# Mutating a minibinder against an SCP2 domain from Amphritea

The binder covered a methionine-rich helical surface, bordered by loops and a short strand, on the SCP2 sterol-binding domain-containing protein of Amphritea sp. All structures and outcomes here were computed by a model of the interface, and none was measured.

Target sequence: MSDTQAMFEEMVGRFSSSAANGLDAVFQYKLDEGDAYFAAISEGDCTLGKGEHDDPSVVLLMDNQTFSEVLSGEANGMQAFMSGKIRAEGDIMLATRLETLFPVG

Starting binder: SKKKLKKRKKKLKAALEDLRRIKEEYSGGGEITPEIFQSILKIIDIAMKDEEEQFKMLEELFEAIDDGADEFLDELEKKLKEKLKEVEKELN

Structure prediction before any mutation:
């Protein structure tokens, strides 16, 4: 298992079903290096997929270090978004829900 | 549809009150903090359902981080007031 895949599995493992509250959405992640991953939320569940989803709700772009630091809590995700370290395409407002859907452990 | 309009009116009023607190906080410190940024994003989401309108406001918000937010916040307040007036006219 790659370090990147392990990090995405950690993120998905933090998923809060109660925070989803009926959300159906696909969060596509694209890092500067390595494979793309997506988190698909449906019916209160979250499934990790590898690669690019055909119809993502929002695409999140960042380098690998930024993803690692946000996942660990070393960096604030909203601050990273403000500073341009995280970019979002599509339904950008969905990105504001990431902290409640995937709390920092 | 009057039920939907009353619900939208309540959301717009709450967003306007939140924005006024943000303007007071910004004036006292002169900085868009992550907390203020997140609050502005929620206000944009409430007020603007059109993706093109949201994108334009987001571009202006990012510029305001660097250039100062006084004019941006005034414009956002103006847009909220206009949308509230539109809802109030539909309810009459």

Each step was built on the incumbent, the best design up to that point, and compared with it. All mutations were in the binder, whose second and third helices faced the target.

## Step 1: P34L

Pro34, in the binder's second helix, rested against the target's Gln79 and Met82. With leucine there, the design was level with the incumbent in silico and was not kept. Leu34 reached Met78 instead, perhaps trading one contact patch for another of similar worth.

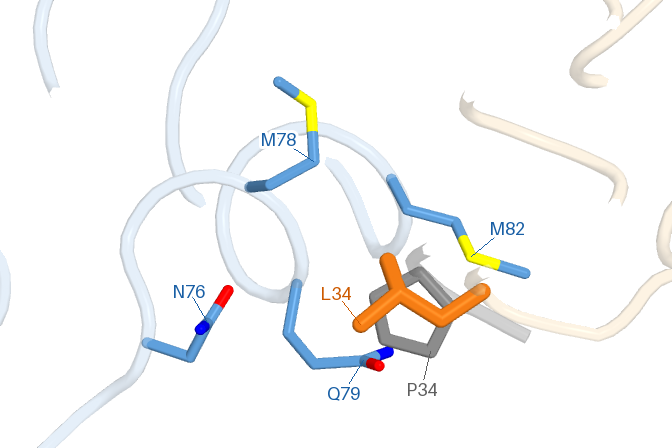
P34L near target Asn76, Met78, Gln79 and Met82, with the old side chain gray, the new one orange and target residues blue. Here and below, any dashes link polar atoms that lie close in one sampled model; the text follows the consensus of the predictions, so the two can differ.

## Step 2: E51Y, F62R and D66K

In the third helix, Phe62 lay against the target's Phe81 and Met82, while Glu51 and Asp66 had no lasting partners. The variant outperformed the incumbent in silico by a wide margin and replaced it.

Tyr51 settled against the target's Gly90 and Asp91, hydrogen-bonding to the latter. Arg62 lay along Gly84 and hydrogen-bonded to the backbone of Phe81 and Ile86, while Lys66 stayed free. Arginine can donate hydrogen bonds to exposed carbonyls, which phenylalanine cannot. Both new polar anchors plausibly helped, though neither was tested alone.

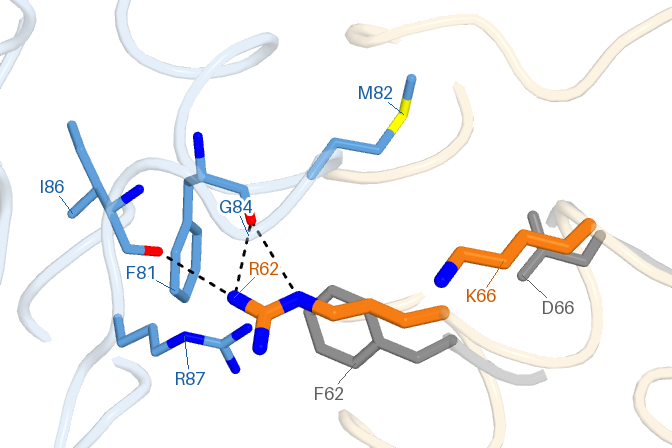
F62R and D66K, with target Phe81, Met82, Gly84, Ile86 and Arg87.

## Step 3: I32A and Q54Y

The binder's loop residue Ile32 grazed the target's Met82, and Gln54, in the third helix, touched Ile92 and Met93. Together these mutations underperformed badly in silico, and the model could not place the binder reliably. A crowded ring at 54 or lost bulk at 32 could have been responsible.

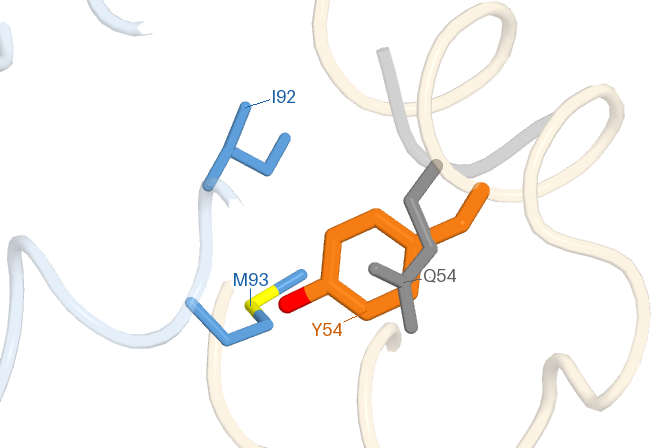
Q54Y laid onto the earlier pose, beside target Ile92 and Met93.

## Step 4: D45N and I65V

Asp45, in the second helix, contacted the target's Met93, and Ile65, in the third, contacted Met82. This conservative pair underperformed in silico. Both new residues kept those partners, but the binder's Ile44 and Gln54 lost Met93, suggesting looser packing there.

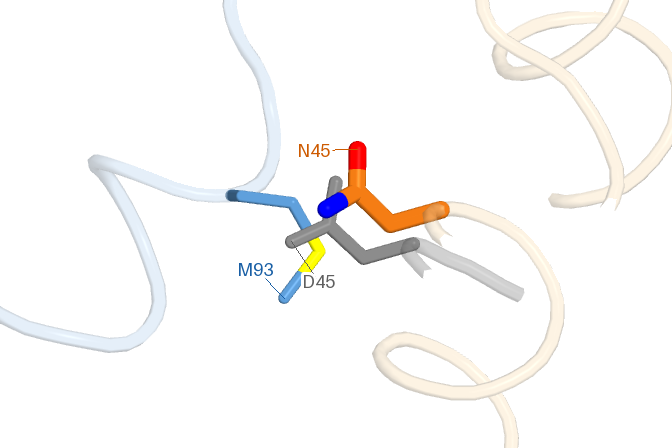
D45N beside target Met93.

## Step 5: K83R

Lys83, in the binder's fourth helix, had no stable contact with the target. In silico, the arginine variant underperformed severely. Arg83 found no partner either. Elsewhere, the binder's Pro34, Ile44 and Gln54 lost hydrophobic partners while Lys42 gained Met93, but the contacts did not explain how a remote change could cost so much.

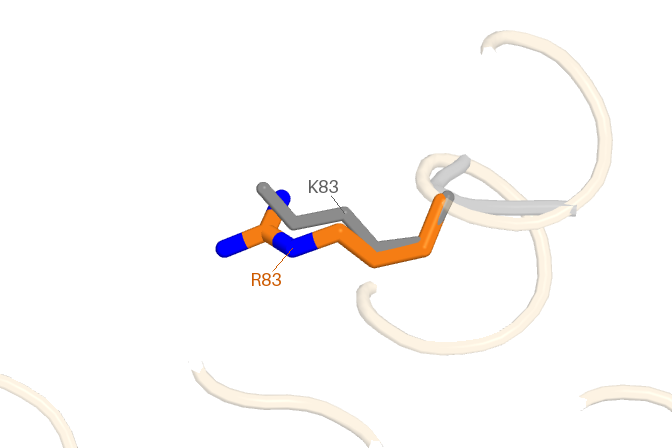
K83R, with the old binder laid onto the new pose and no target residue near enough to draw.

## Step 6: F37L

Phe37, in the second helix, nestled among the target's Met78, Phe81 and Met82. Leucine here underperformed heavily in silico, leaving no trustworthy arrangement of the complex. Aromatic rings pair well with methionine sulfur and with other rings, and the smaller leucine probably could not fill that role.

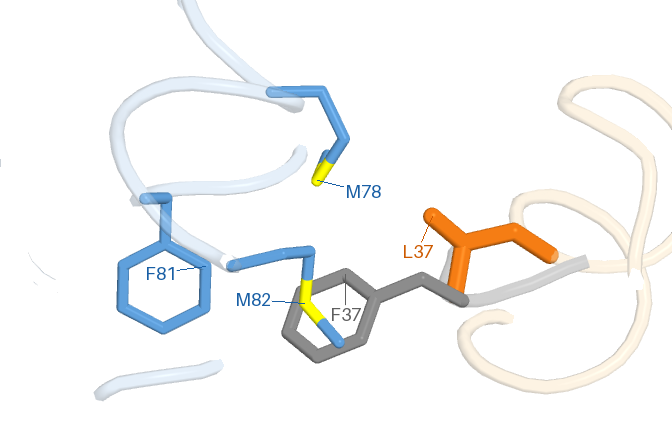
F37L with target Met78, Phe81 and Met82.

## Step 7: F55N and L80A

Phe55, in the third helix, only brushed the target's Ala88 and Ile92, and Leu80, in the fourth, had no regular partner. The pair outperformed the incumbent in silico and was carried forward.

Asn55 lightly touched Ala88, Glu89, Gly90 and Ile92, and Ala80 remained off the interface. A small polar residue may have suited this edge better than a poorly buried ring. Still, some contacts with the target's Met78 and Met93 disappeared, and the gain could not be assigned to either mutation.

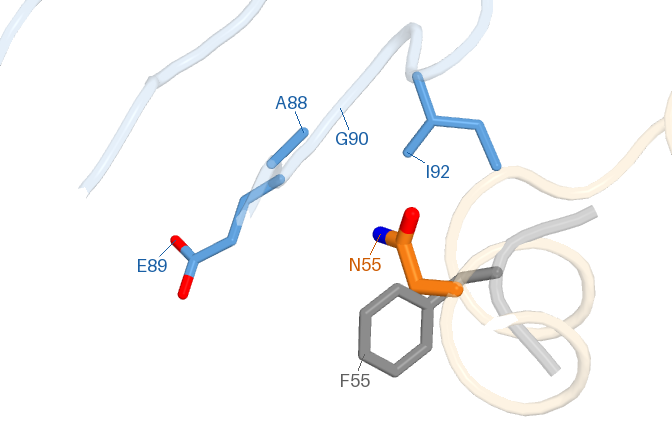
F55N with target Ala88, Glu89, Gly90 and Ile92.

## Step 8: P34L

In this incumbent, Pro34 touched only the target's Met82. The leucine variant outperformed it in silico and took its place.

Leu34 bridged Met78 and Met82. The binder's Gln38 regained Met78 and let go of Thr96, Gln54 met Ile92, and Phe37 lost Met78. In step 1 leucine had merely swapped partners, whereas here it added one, which may explain why its value depended on the background.

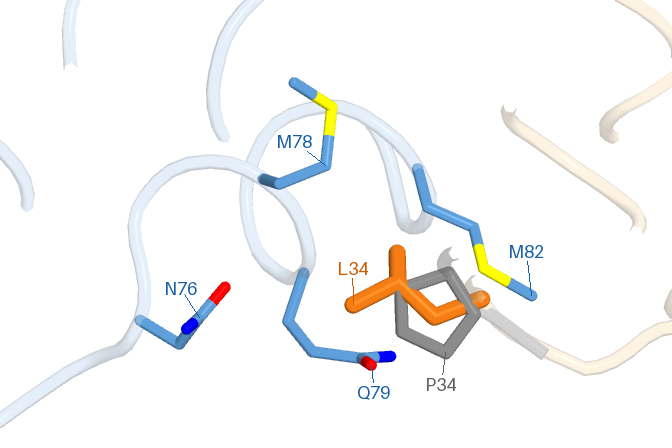
P34L with target Asn76, Met78, Gln79 and Met82.

## Step 9: F37N and R62N

Phe37 sat against the target's Phe81 and Met82. Arg62 hydrogen-bonded to the backbone of Phe81, Met82 and Ile86, despite the like charge of Arg87 nearby. The double asparagine variant underperformed drastically in silico, with no dependable binding mode. Asparagine presumably lacked both the ring's nonpolar surface and arginine's reach.

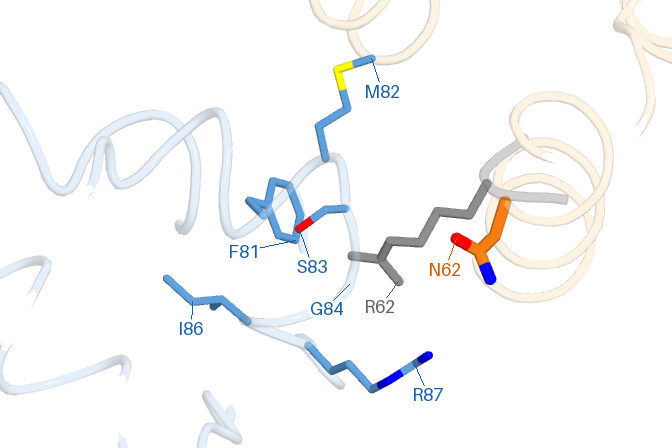
R62N laid onto the earlier pose, with target Phe81, Met82, Gly84, Ile86 and Arg87.

## Step 10: I32L

Ile32 still made only glancing contact with the target's Met82. Its isomer leucine underperformed in silico. The contact stayed just as light and offered no explanation, though isoleucine's shape may have helped support the binder's loop.

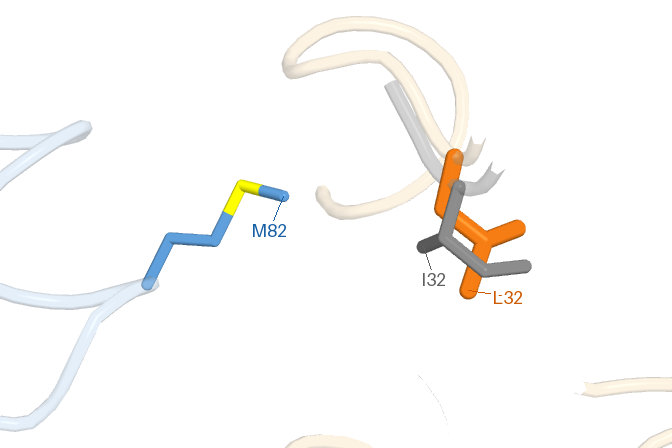
I32L beside target Met82.

## Step 11: F37L and I65W

Phe37 engaged the target's Phe81 and Met82, and Ile65 flanked Met82. In silico, this combination underperformed by a long way.

Leu37 touched Met78 and Met82 but missed Phe81, while Trp65 stayed on Met82. The binder's Leu34 lost both methionines and Leu41 lost Phe81, although other methionine contacts formed. As in step 6, removing the ring was a likely cause, and tryptophan's bulk may have added to it.

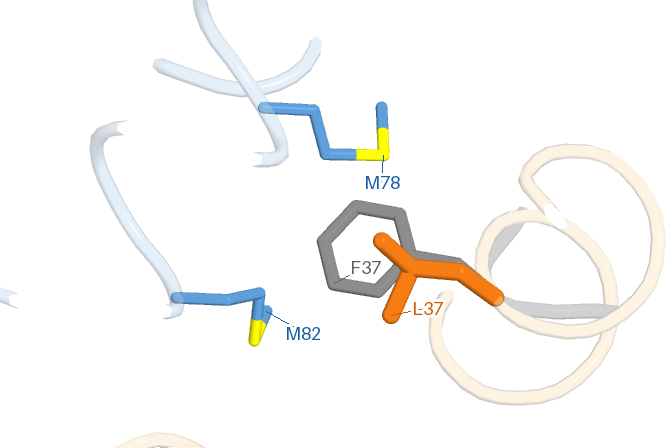
F37L, with the old binder laid onto the new pose, beside target Met78 and Met82.

## Step 12: D45I and N55V

Asp45 lay against the target's Met93, and Asn55 against Ile92. Making both hydrophobic gave a design that underperformed sharply in silico. Ile45 reached both Ile92 and Met93, while Val55 only skimmed Ala88, Gly90 and Ile92. These sites may have favored polar residues, or the beta-branched replacements may have fitted poorly in their helices.

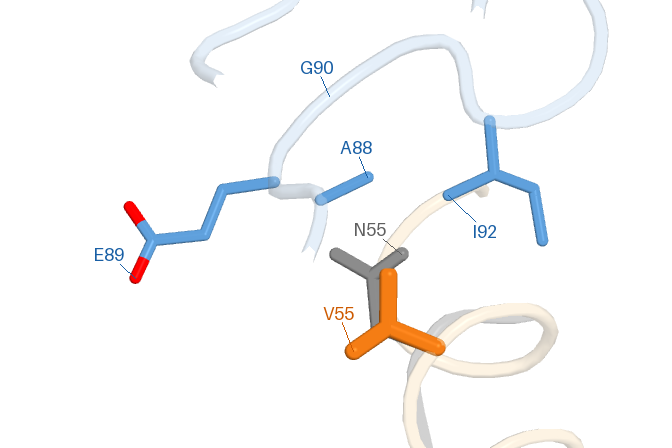
N55V with target Ala88, Glu89, Gly90 and Ile92.

## Step 13: Q54F

Gln54 leaned on the target's Ile92. The phenylalanine variant underperformed the incumbent in silico. Phe54 touched both Ile92 and Met93, but the binder's Tyr51 lost its hydrogen bond to Asp91 and Leu58 lost Ile92. The ring seemed to disturb its neighbors, as tyrosine might have in step 3.

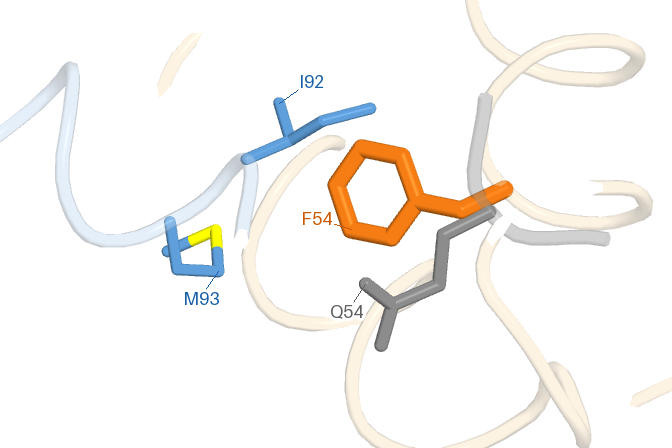
Q54F beside target Ile92 and Met93.

## Step 14: I32V, E59K and I65L

Ile32 and Ile65 bordered the target's Met82, and Glu59, in the third helix, formed a salt bridge with Arg87. The triple mutant underperformed in silico. Val32 and Leu65 preserved the Met82 contacts, but Lys59 had no partner. Losing the salt bridge was the most visible suspect, although a change at 32 had already been costly alone.

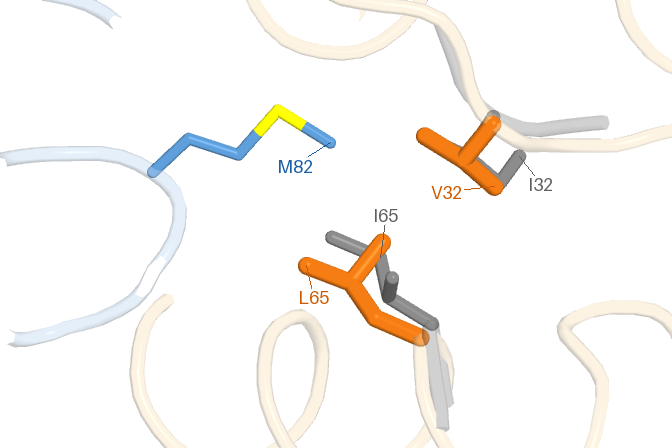
I65L and I32V near target Met82.

## Step 15: L34F and Q38F

Leu34 spanned the target's Met78 and Met82, and Gln38, a helical turn away, touched Met78. With phenylalanine at both, the design underperformed in silico. Phe34 kept only Met78, Phe38 turned to Thr96, and the binder's Gln54 lost Ile92. The rings were perhaps too bulky to share this surface.

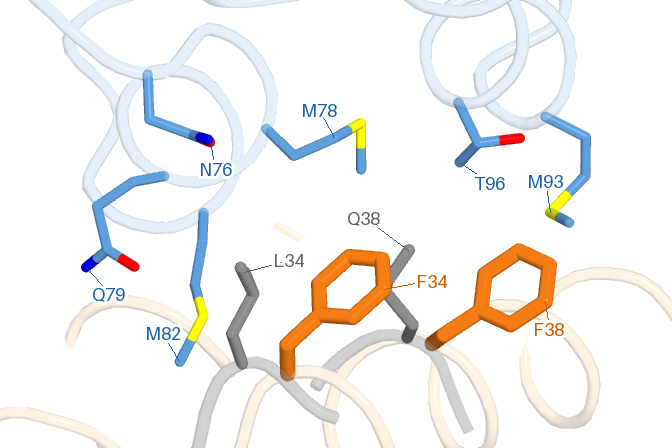
L34F and Q38F with target Asn76, Met78, Gln79, Met82, Met93 and Thr96.

## Step 16: L34Y, Y51H and E59D

Leu34 contacted the target's Met78 and Met82, Tyr51 hydrogen-bonded to Asp91, and Glu59 paired with Arg87. This variant underperformed greatly in silico.

Tyr34 retained both methionines and Asp59 kept the salt bridge, but the shorter His51 bonded to the backbone of Gly90 and no longer engaged Asp91. The binder's Gln38 and Gln54 also lost their partners. Losing Asp91 may have mattered, though no mutation was isolated.

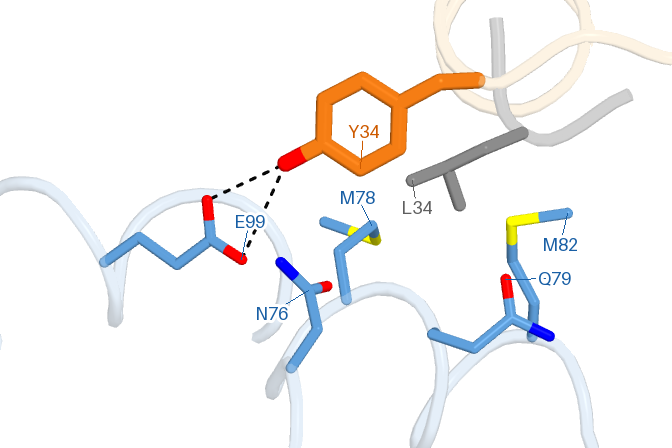
L34Y with target Asn76, Met78, Gln79, Met82 and Glu99.

## What the target wants from a binder

The best design came from step 8 and carried P34L, E51Y, F55N, F62R, D66K and L80A. It far outperformed the starting binder in silico, with a confidently predicted interface.

Final binder: SKKKLKKRKKKLKAALEDLRRIKEEYSGGGEITLEIFQSILKIIDIAMKDYEEQNKMLEELREAIKDGADEFLDELEKKAKEKLKEVEKELN

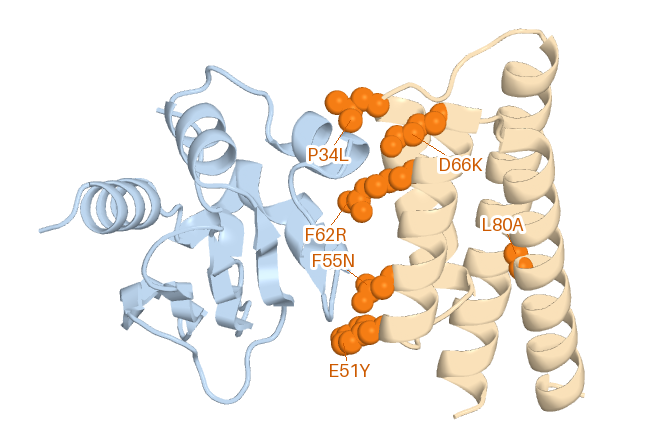
The final complex, with the target pale blue, the binder pale orange and side chains that differ from the start as orange spheres.

The predictions favored a nonpolar center. The binder's Phe37 against the target's Phe81 and Met82 was the clearest requirement, with leucine at 34 bridging Met78 and Met82. Leu41, Leu58 and Ile65 completed the cover over Phe81, Met82, Ile92 and Met93, though the first two were never varied.

Around that center, they favored polar side chains with enough reach: tyrosine at 51 for the target's Asp91, arginine at 62 for the backbone around Phe81 to Ile86, and glutamate at 59 for Arg87. Gln38, Asp45, Gln54 and Asn55 lined the edges. Most of these preferences came from combined mutations and remained tentative.

The predictions argued against shrinking Phe37, placing a ring at 54 and, less directly, adding rings at 34, 38 or 65, hydrophobic residues at 45 and 55, or a positive charge at 59. They also favored leaving Ile32 and Lys83 alone, since even conservative changes there weakened predicted binding.